Shaping a nanobody to the RNA-binding domain of Aplysia Staufen

A protein surface that mixes charged and nonpolar side chains poses a double problem: a binder must cover exposed carbon while leaving each polar group either a partner or access to water. The site considered here is such a surface, formed by helices and strands of the DRBM domain of the double-stranded RNA-binding protein Staufen homolog from Aplysia californica.

The target sequence is: SEISLVHEIALRRNMVVQFEVIRETGPPHMKNFLTRCTVADMVTEGEGNSKKTSKKKAAELMLEELRK

The starting nanobody (VHH) is: EVQLVESGGGLVQPGGSLRLSCAASGFTISNNFMSWVRQAPGKGLEWIGVITPSGNAYYNPSLKSLVTISRDNSKNTLYLQMNSLRAEDTATYYCARWDVDGYGLYNFEDFIWGQGTTVTVSS

In silico complex, binder last:
């Protein structure tokens, strides 16, 4: 998964990874979550309709950052 | 049901070696991030290292020269080899599965823990 890859790359590079849900909005049937991923001084944020989906999106964007 | 059972702890003399085992059931260890963590008496949890699904192991830099993590996929068993043991290595040693895709936020809250095995190094 994208989340697993972020963790393994960070482990290889001796960098700390943190995920945090920073916003939850919308009615109970249409919740939207914003999750922040931090690796060292890099930050990405992903949205999704569940905490897991938003975490996965944040990780996907972080992988793009780590490839640079 | 997921279970992790550690074994191999006991009394060992300074300078000695010990191999701990962690038998896993209810899941396949080779598909998971598997970790070892220890807790010395009166102290907090200290992460030792992790073996990932790719088969690579990564370690706490302060412990890297003393420990080796491996697994035997045919026995669904995780190992921790410890060498040149000292009194400060006296601790309860825990095997854990790290659910990196779980609902919880990072740190030890995403770990599924075994019961631990106690290692005592007499000085």
């Amino acid at each position: 998964s994208e989340i697993s890859l972020v963790h393994e790359i960070a482990l290889r590079r001796n960098m700390v990874v943190q995920f945090e849900v920073i916003r939850e909005t919308g009615p109970p049937h249409m919740k939207n979550f914003l999750t922040r991923c931090t690796v060292a001084d890099m930050v990405t944020e992903g949205e999704g309709n569940s905490k897991k989906t938003s975490k996965k999106k944040a990780a996907e964007l972080m992988l793009e950052e780590l490839r640079k | 049901e997921v279970q992790l059972v550690e074994s191999g702890g006991g009394l060992v003399q300074p300078g000695g070696s010990l191999r701990l085992s962690c038998a896993a059931s209810g899941f396949t260890i080779s598909n998971n991030f598997m970790s070892w963590v220890r807790q010395a008496p009166g102290k907090g949890l200290e992460w030792i290292g992790v073996i990932t699904p790719s088969g690579n192991a990564y370690y706490n830099p302060s412990l890297k020269s003393l420990v080796t993590i491996s697994r035997d996929n045919s026995k669904n068993t995780l190992y921790l080899q410890m060498n040149s043991l000292r009194a400060e290595d006296t601790a309860t040693y825990y095997c854990a599965r790290w659910d990196v895709d779980g609902y919880g936020l990072y740190n030890f809250e995403d770990f599924i823990w075994g019961q631990g095995t106690t290692v005592t190094v007499s000085s």

All structures and binding outcomes described here are computational estimates, and none has been measured. Residues are numbered sequentially along each chain, without an antibody numbering scheme. Replacements are always in the binder, and each set is made on the best design so far.

In the starting model, the binder's CDR2 surrounds target E8 with hydrogen bonds from T52, S54, N56 and Y58. Binder F33 in CDR1 joins W98 and V100 in CDR3 around target H7, while binder W47, V50 and Y58 cover target L11.

The first design, L105->P + Y106->S in CDR3, leaves predicted affinity about the same. L105 rests against target E20, whereas proline only grazes target F19, and serine gives up the tyrosine's faint contact with target Q18 and F19. These peripheral contacts seem to contribute little, and the starting design is retained.

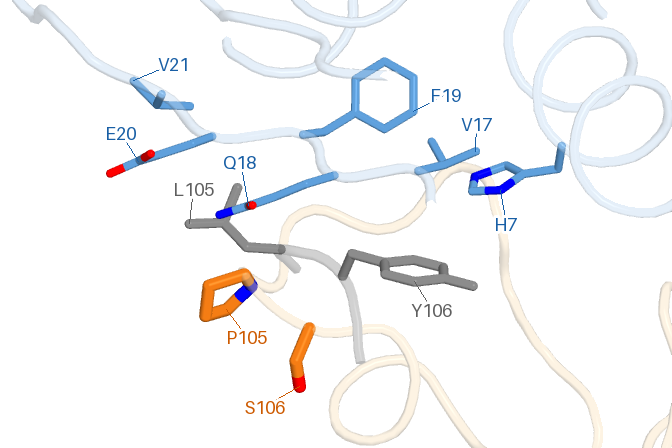
L105->P + Y106->S near target Q18, F19 and E20, with old side chains in gray, new ones in orange and target residues in blue. Throughout, dashed lines are the polar contacts of just the one model drawn; the description keeps to bonds found in a majority of the models.

T52->R in CDR2 + G102->Y in CDR3 is predicted to diminish binding severely. Beforehand, T52 hydrogen-bonds to target E8 and G102 brushes target K55; afterwards, the binder cannot be placed reliably. Both replacements add bulk, so crowding is plausible, but this pair cannot show which is responsible.

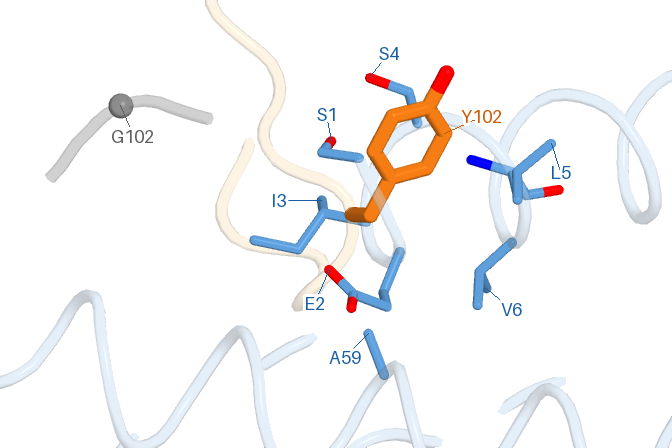
G102->Y, laid onto the earlier pose, near target S1, I3 and S4.

With Y58->W in CDR2, predicted affinity falls. Tryptophan still lies against target L11 and R12 but loses the tyrosine's packing and hydrogen bond with target E8, and framework residue W47 loses contact with target L11. The larger ring apparently cannot substitute for a hydroxyl positioned beside the carboxylate.

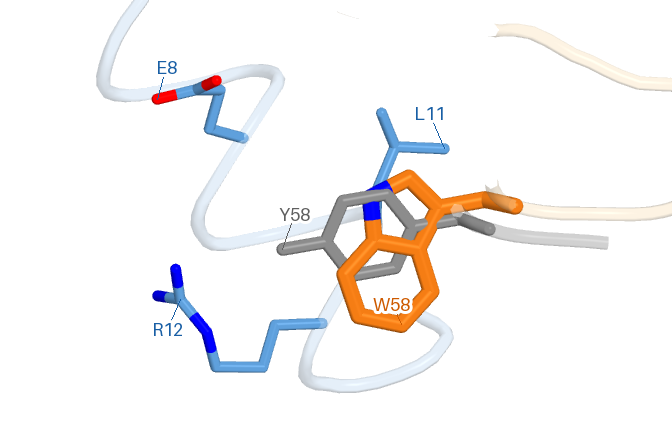
Y58->W beside target E8, L11 and R12.

The predicted effect of Y103->F + Y106->S in CDR3 is neutral, and neither is kept. Y103 has no stable partner, whereas phenylalanine settles against target K51, K52 and K55; serine again drops the light contacts of Y106. Lysine's methylene chain can support an aromatic ring, but here the added contact brings no net advantage.

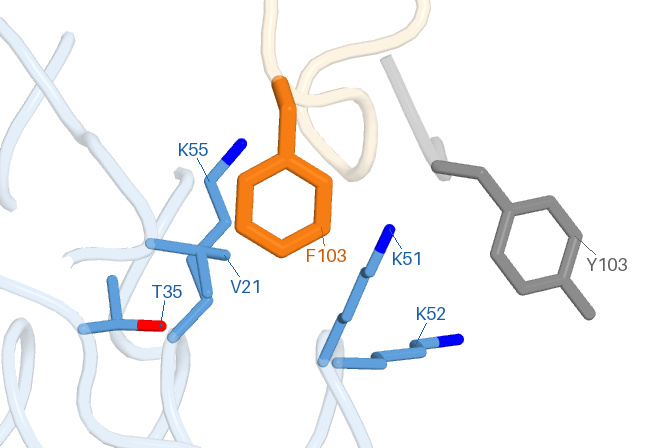
Y103->F near target K51, K52 and K55, with the old binder laid onto the new pose.

I29->V + S54->Y + Y103->W, one replacement in each CDR, is predicted to boost binding. W103 spans target F19, E20, V21 and T35 on the strands and target K51 and K55 on a helix. Y54 trades serine's hydrogen bond for packing against target S4, L5 and E8. Position 29 stays out of the interface, and binder W47 leaves target L11. The broader aromatic coverage probably explains the gain, although the shares cannot be separated. All three replacements are carried forward.

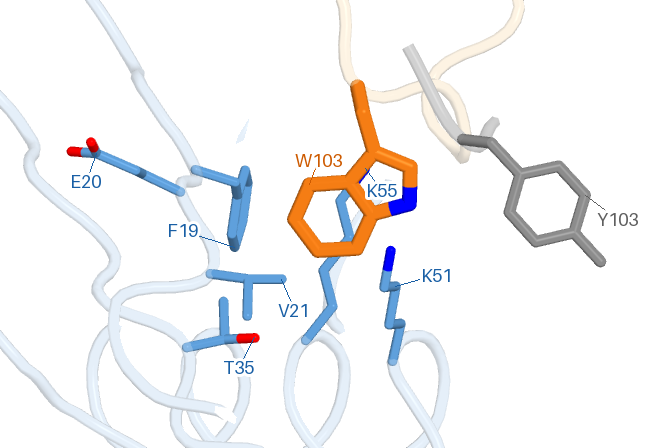
Y103->W among target F19, E20, V21, T35, K51 and K55, with the old binder laid onto the new pose.

G102->W + W103->Q is expected to reduce affinity. Glutamine only skims target F19 and K55, leaving most of the tryptophan's patch uncovered, and position 102 loses its backbone hydrogen bond to target K55. An indole placed one residue earlier in the loop seems unable to do the same work.

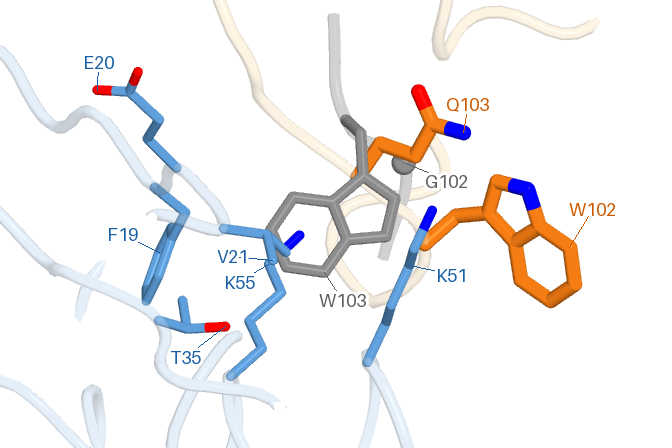
G102->W + W103->Q near target F19, V21, K51 and K55.

Predicted affinity rises with N107->I in CDR3. Neither asparagine nor isoleucine holds a lasting contact with the target, so the contacts do not explain the gain; an effect on loop conformation is one possibility. I107 becomes part of the best design so far.

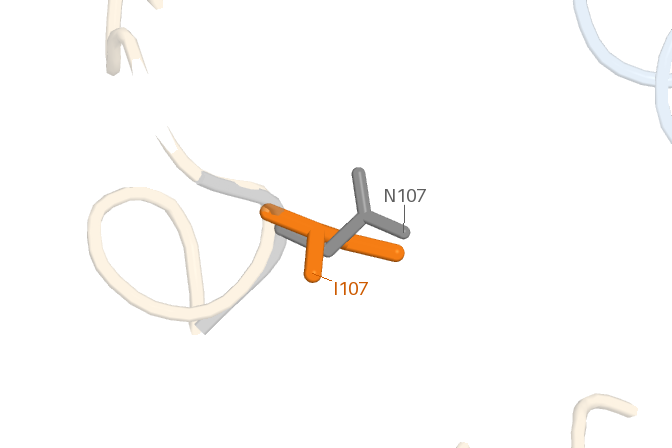
N107->I, with no target residue close enough to draw.

For Y54->S + W103->Y + L105->S, the predicted effect is negative. S54 recovers its hydrogen bond to target E8 but surrenders the ring's packing, and S105 loses a marginal contact with target Q18. Y103 hydrogen-bonds to target T35 and to the backbone of target K51, K52 and K55, yet no longer reaches target F19. Extra hydrogen bonds thus appear not to repay the lost packing, perhaps because polar groups must shed water to form them.

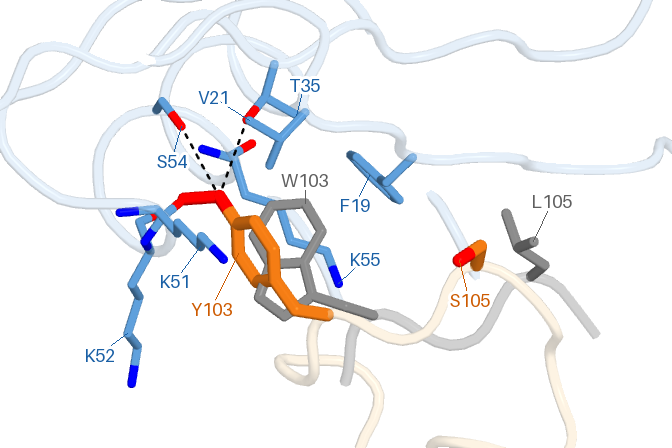
W103->Y + L105->S near target F19, T35, K51, K52 and K55.

F108->Y in CDR3 is predicted to diminish binding. Neither ring steadily engages the target, which leaves the cause open. The added hydroxyl may be poorly accommodated within the binder itself.

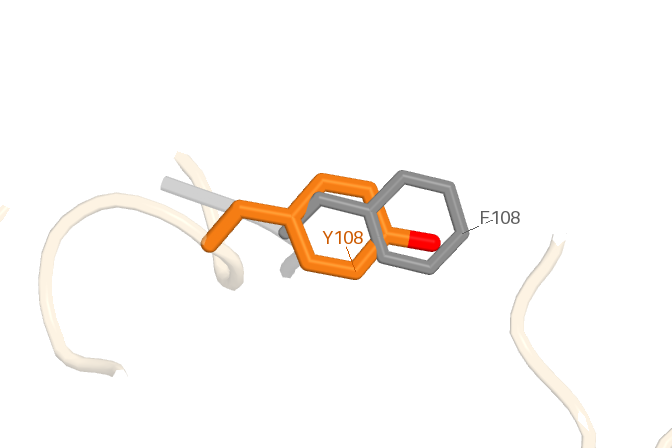
F108->Y, with no target residue near enough to appear.

With T52->R alone, predicted affinity falls sharply. Threonine both packs against and hydrogen-bonds to target E8, while the arginine variant has no dependable docked arrangement. Arginine might seem a natural partner for glutamate, but it is probably too long for a position already so close to it. This replacement could also suffice to explain the earlier loss alongside G102->Y.

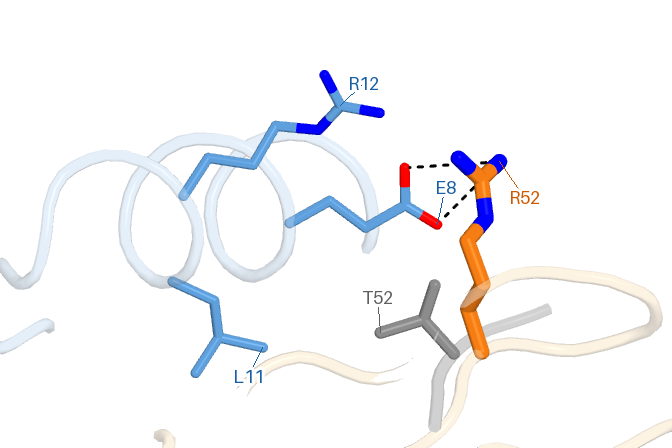
T52->R beside target E8, L11 and R12.

Y54->S + W103->F + L105->S is expected to reduce affinity. Phenylalanine keeps target V21, K51 and K55 but releases target F19 and T35. Position 54 again exchanges packing for a hydrogen bond, and position 105 leaves target Q18. A new salt bridge between binder D101 and target K52 does not make up the difference.

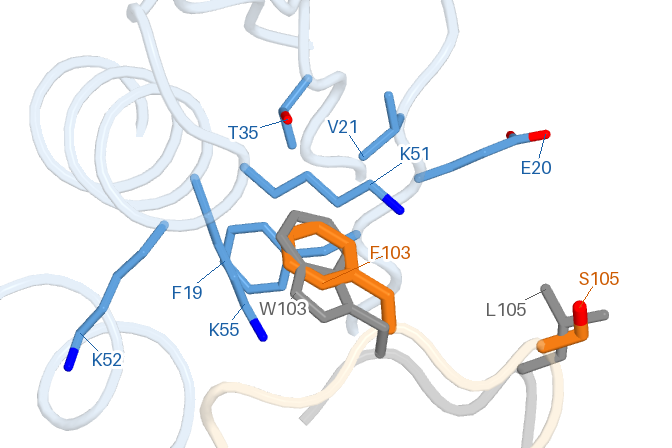
W103->F + L105->S near target F19, V21, T35, K51 and K55.

The predicted effect of W98->K + W103->Y in CDR3 is strongly negative. W98 lies against target H7, which lysine scarcely reaches, and binder V100 also loses that histidine. Y103 retains much of its patch, though not target T35, and bonds to the backbone of target K51, while binder L105 gains target Q18. Uncovering the histidine is therefore a likely contributor, although the smaller ring at 103 may share the cost.

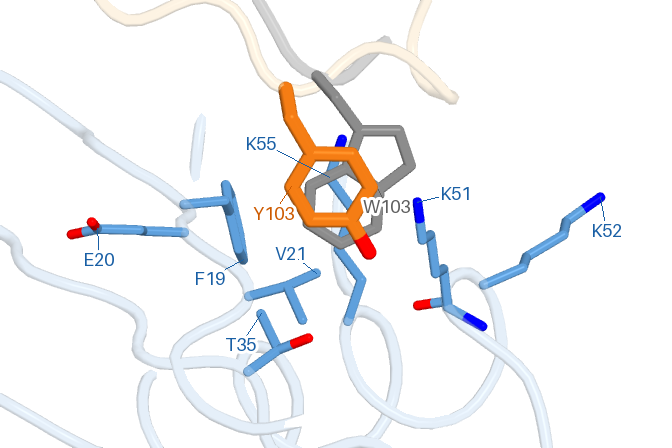
W103->Y among target F19, E20, V21, K51 and K55.

G102->D + W103->N is predicted to diminish binding greatly. D102 preserves the backbone hydrogen bond to target K55, but N103 leaves the strands and merely brushes target K51 and K52. Elsewhere, binder F33 loses target L11 and binder Y54 loses target S4. New contacts from binder D101, G104 and L105, to target S1, K55 and E20 respectively, do not compensate. Small polar or acidic residues seem a poor exchange for the indole, despite the nearby lysines.

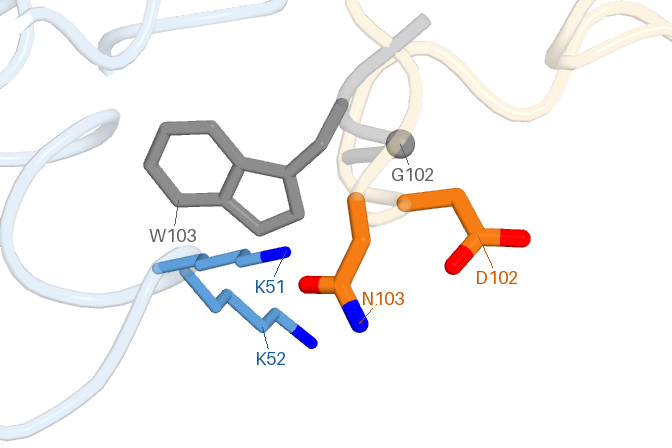
G102->D + W103->N near target K51 and K52, with the old binder laid onto the new pose.

With Y54->S + W103->F, predicted affinity falls steeply. Serine hydrogen-bonds to target E8 but uncovers target S4 and L5, and phenylalanine misses target T35 while keeping the tryptophan's other partners. Binder D101 again pairs with target K52. The result supports the value of the two larger aromatics taken together, though the contacts do not explain why the loss is milder when L105->S is included.

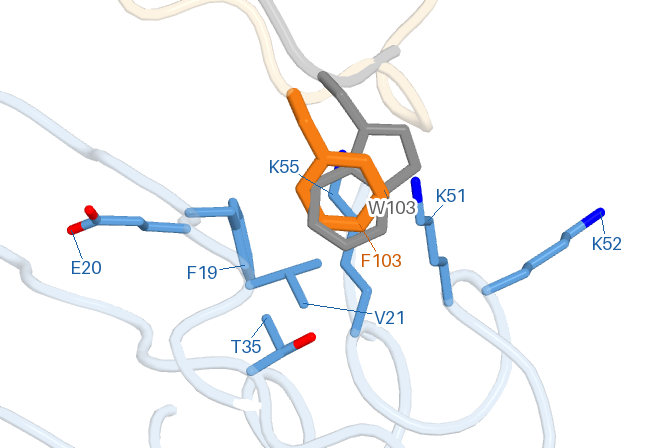
W103->F beside target F19, V21, T35, K51 and K55.

V50->I + Y54->I in CDR2 is expected to reduce affinity. Position 50 touches target L11 with either side chain, whereas I54 keeps only target E8, losing target S4 and L5. The salt bridge from binder D101 to target K52 appears here too. A branched aliphatic group probably covers this helix less well than a flat ring, although a cost from I50 cannot be excluded.

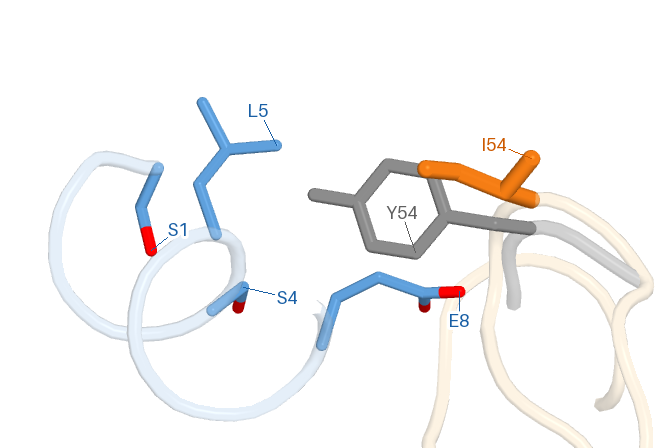
Y54->I near target S4, L5 and E8.

Y106->S + D110->N in CDR3 is expected to enhance affinity. Neither position has a persistent target contact before or after, so the interface offers no direct explanation. Y106->S also occurs in two neutral designs, which hints that removing the charge at 110 matters, but neither replacement is tested alone. Both are carried forward.

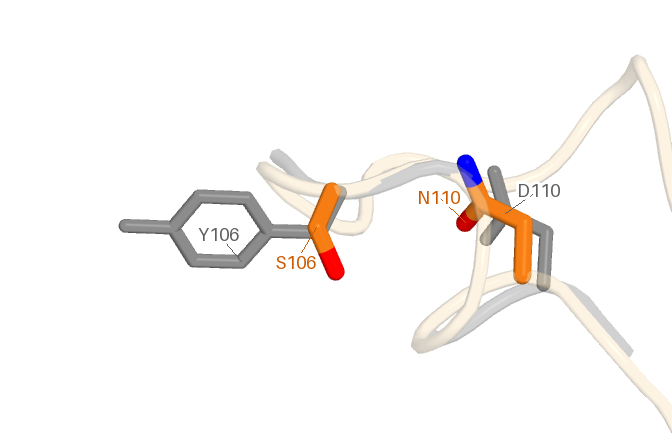
Y106->S + D110->N, with no target residue within drawing range.

For F33->K + V100->L + G102->W, the predicted effect is strongly negative. In the best design so far, F33 covers target S4, H7 and L11, V100 meets target I3 and H7, and both V100 and G102 make backbone hydrogen bonds to target K55. The variant yields no trustworthy pose. Putting a charge in place of the ring and crowding CDR3 are both plausible causes.

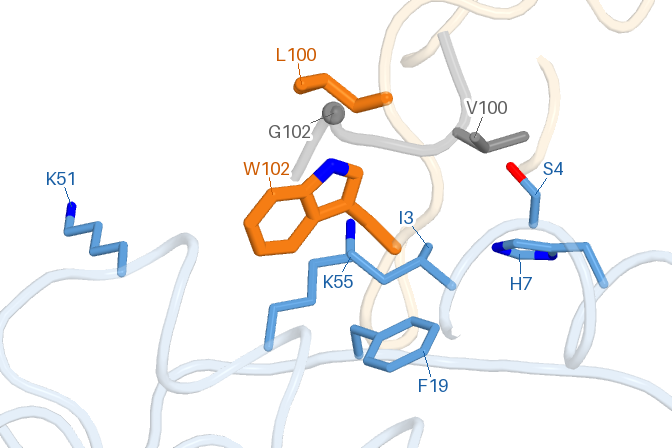
V100->L + G102->W, laid onto the earlier pose, near target I3, H7 and K55.

F33->Q + W103->D is predicted to diminish binding drastically. It removes one ring from target S4, H7 and L11 and another from the patch between the target's strands and lysines, and the model no longer settles on a clear binding mode. Losing aromatic packing in both regions probably leaves too little to hold the binder in place.

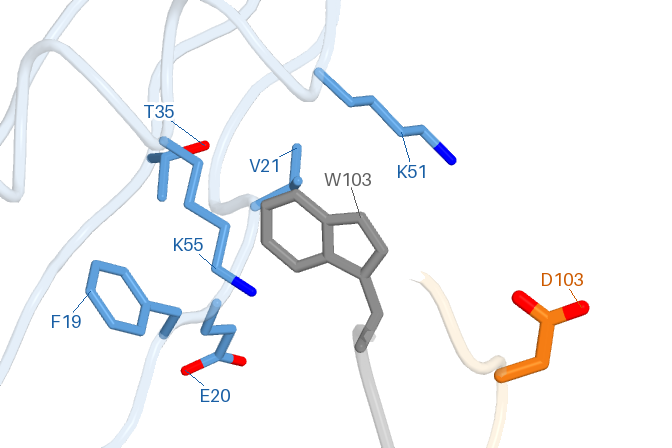
W103->D, laid onto the earlier pose, near target F19, V21, K51 and K55.

The best design overall carries I29->V + S54->Y + Y103->W + Y106->S + N107->I + D110->N. Its predicted binding is far better than that of the starting nanobody, and its interface is modelled with moderate confidence.

Its sequence is: EVQLVESGGGLVQPGGSLRLSCAASGFTVSNNFMSWVRQAPGKGLEWIGVITPYGNAYYNPSLKSLVTISRDNSKNTLYLQMNSLRAEDTATYYCARWDVDGWGLSIFENFIWGQGTTVTVSS

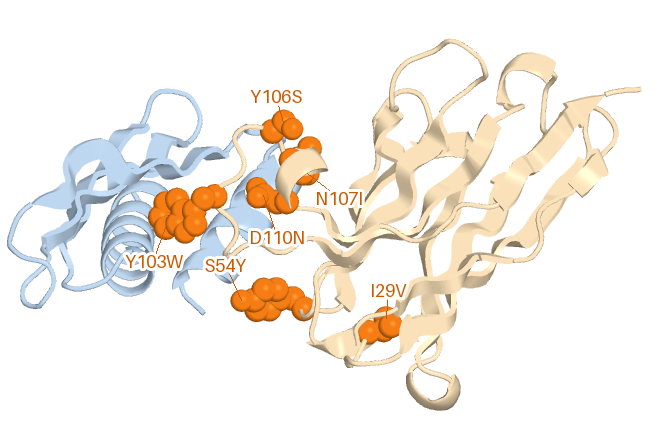
The final complex, with the target in pale blue, the binder in pale orange and side chains that differ from the start as orange spheres.

The predictions favor a binder that combines broad aromatic packing with closely fitted polar contacts. Tryptophan at 103 bridges the target's strands and the lysines K51 and K55, while tyrosine at 54 lies over target S4, L5 and E8. Binder F33, V50, W98 and V100 provide nonpolar cover for target H7 and L11. Target E8 is best served by compact hydrogen-bond donors at binder 52 and 56 together with tyrosine at 58. Binder residues 100 to 102 hold target K55 through backbone hydrogen bonds, with glycine retained at 102 and D101 paired with target K52. Away from the interface, the models prefer I107, F108 and the combination of S106 with N110, for reasons the contacts do not reveal.

They disfavor arginine at 52, tryptophan at 58 and tyrosine at 108, as well as combinations that shrink the side chains at 54 and 103, enlarge 102, or put polar or charged groups at 33 or 98. On this charged surface, added hydrogen bonds and salt bridges are not predicted to make up for lost aromatic coverage.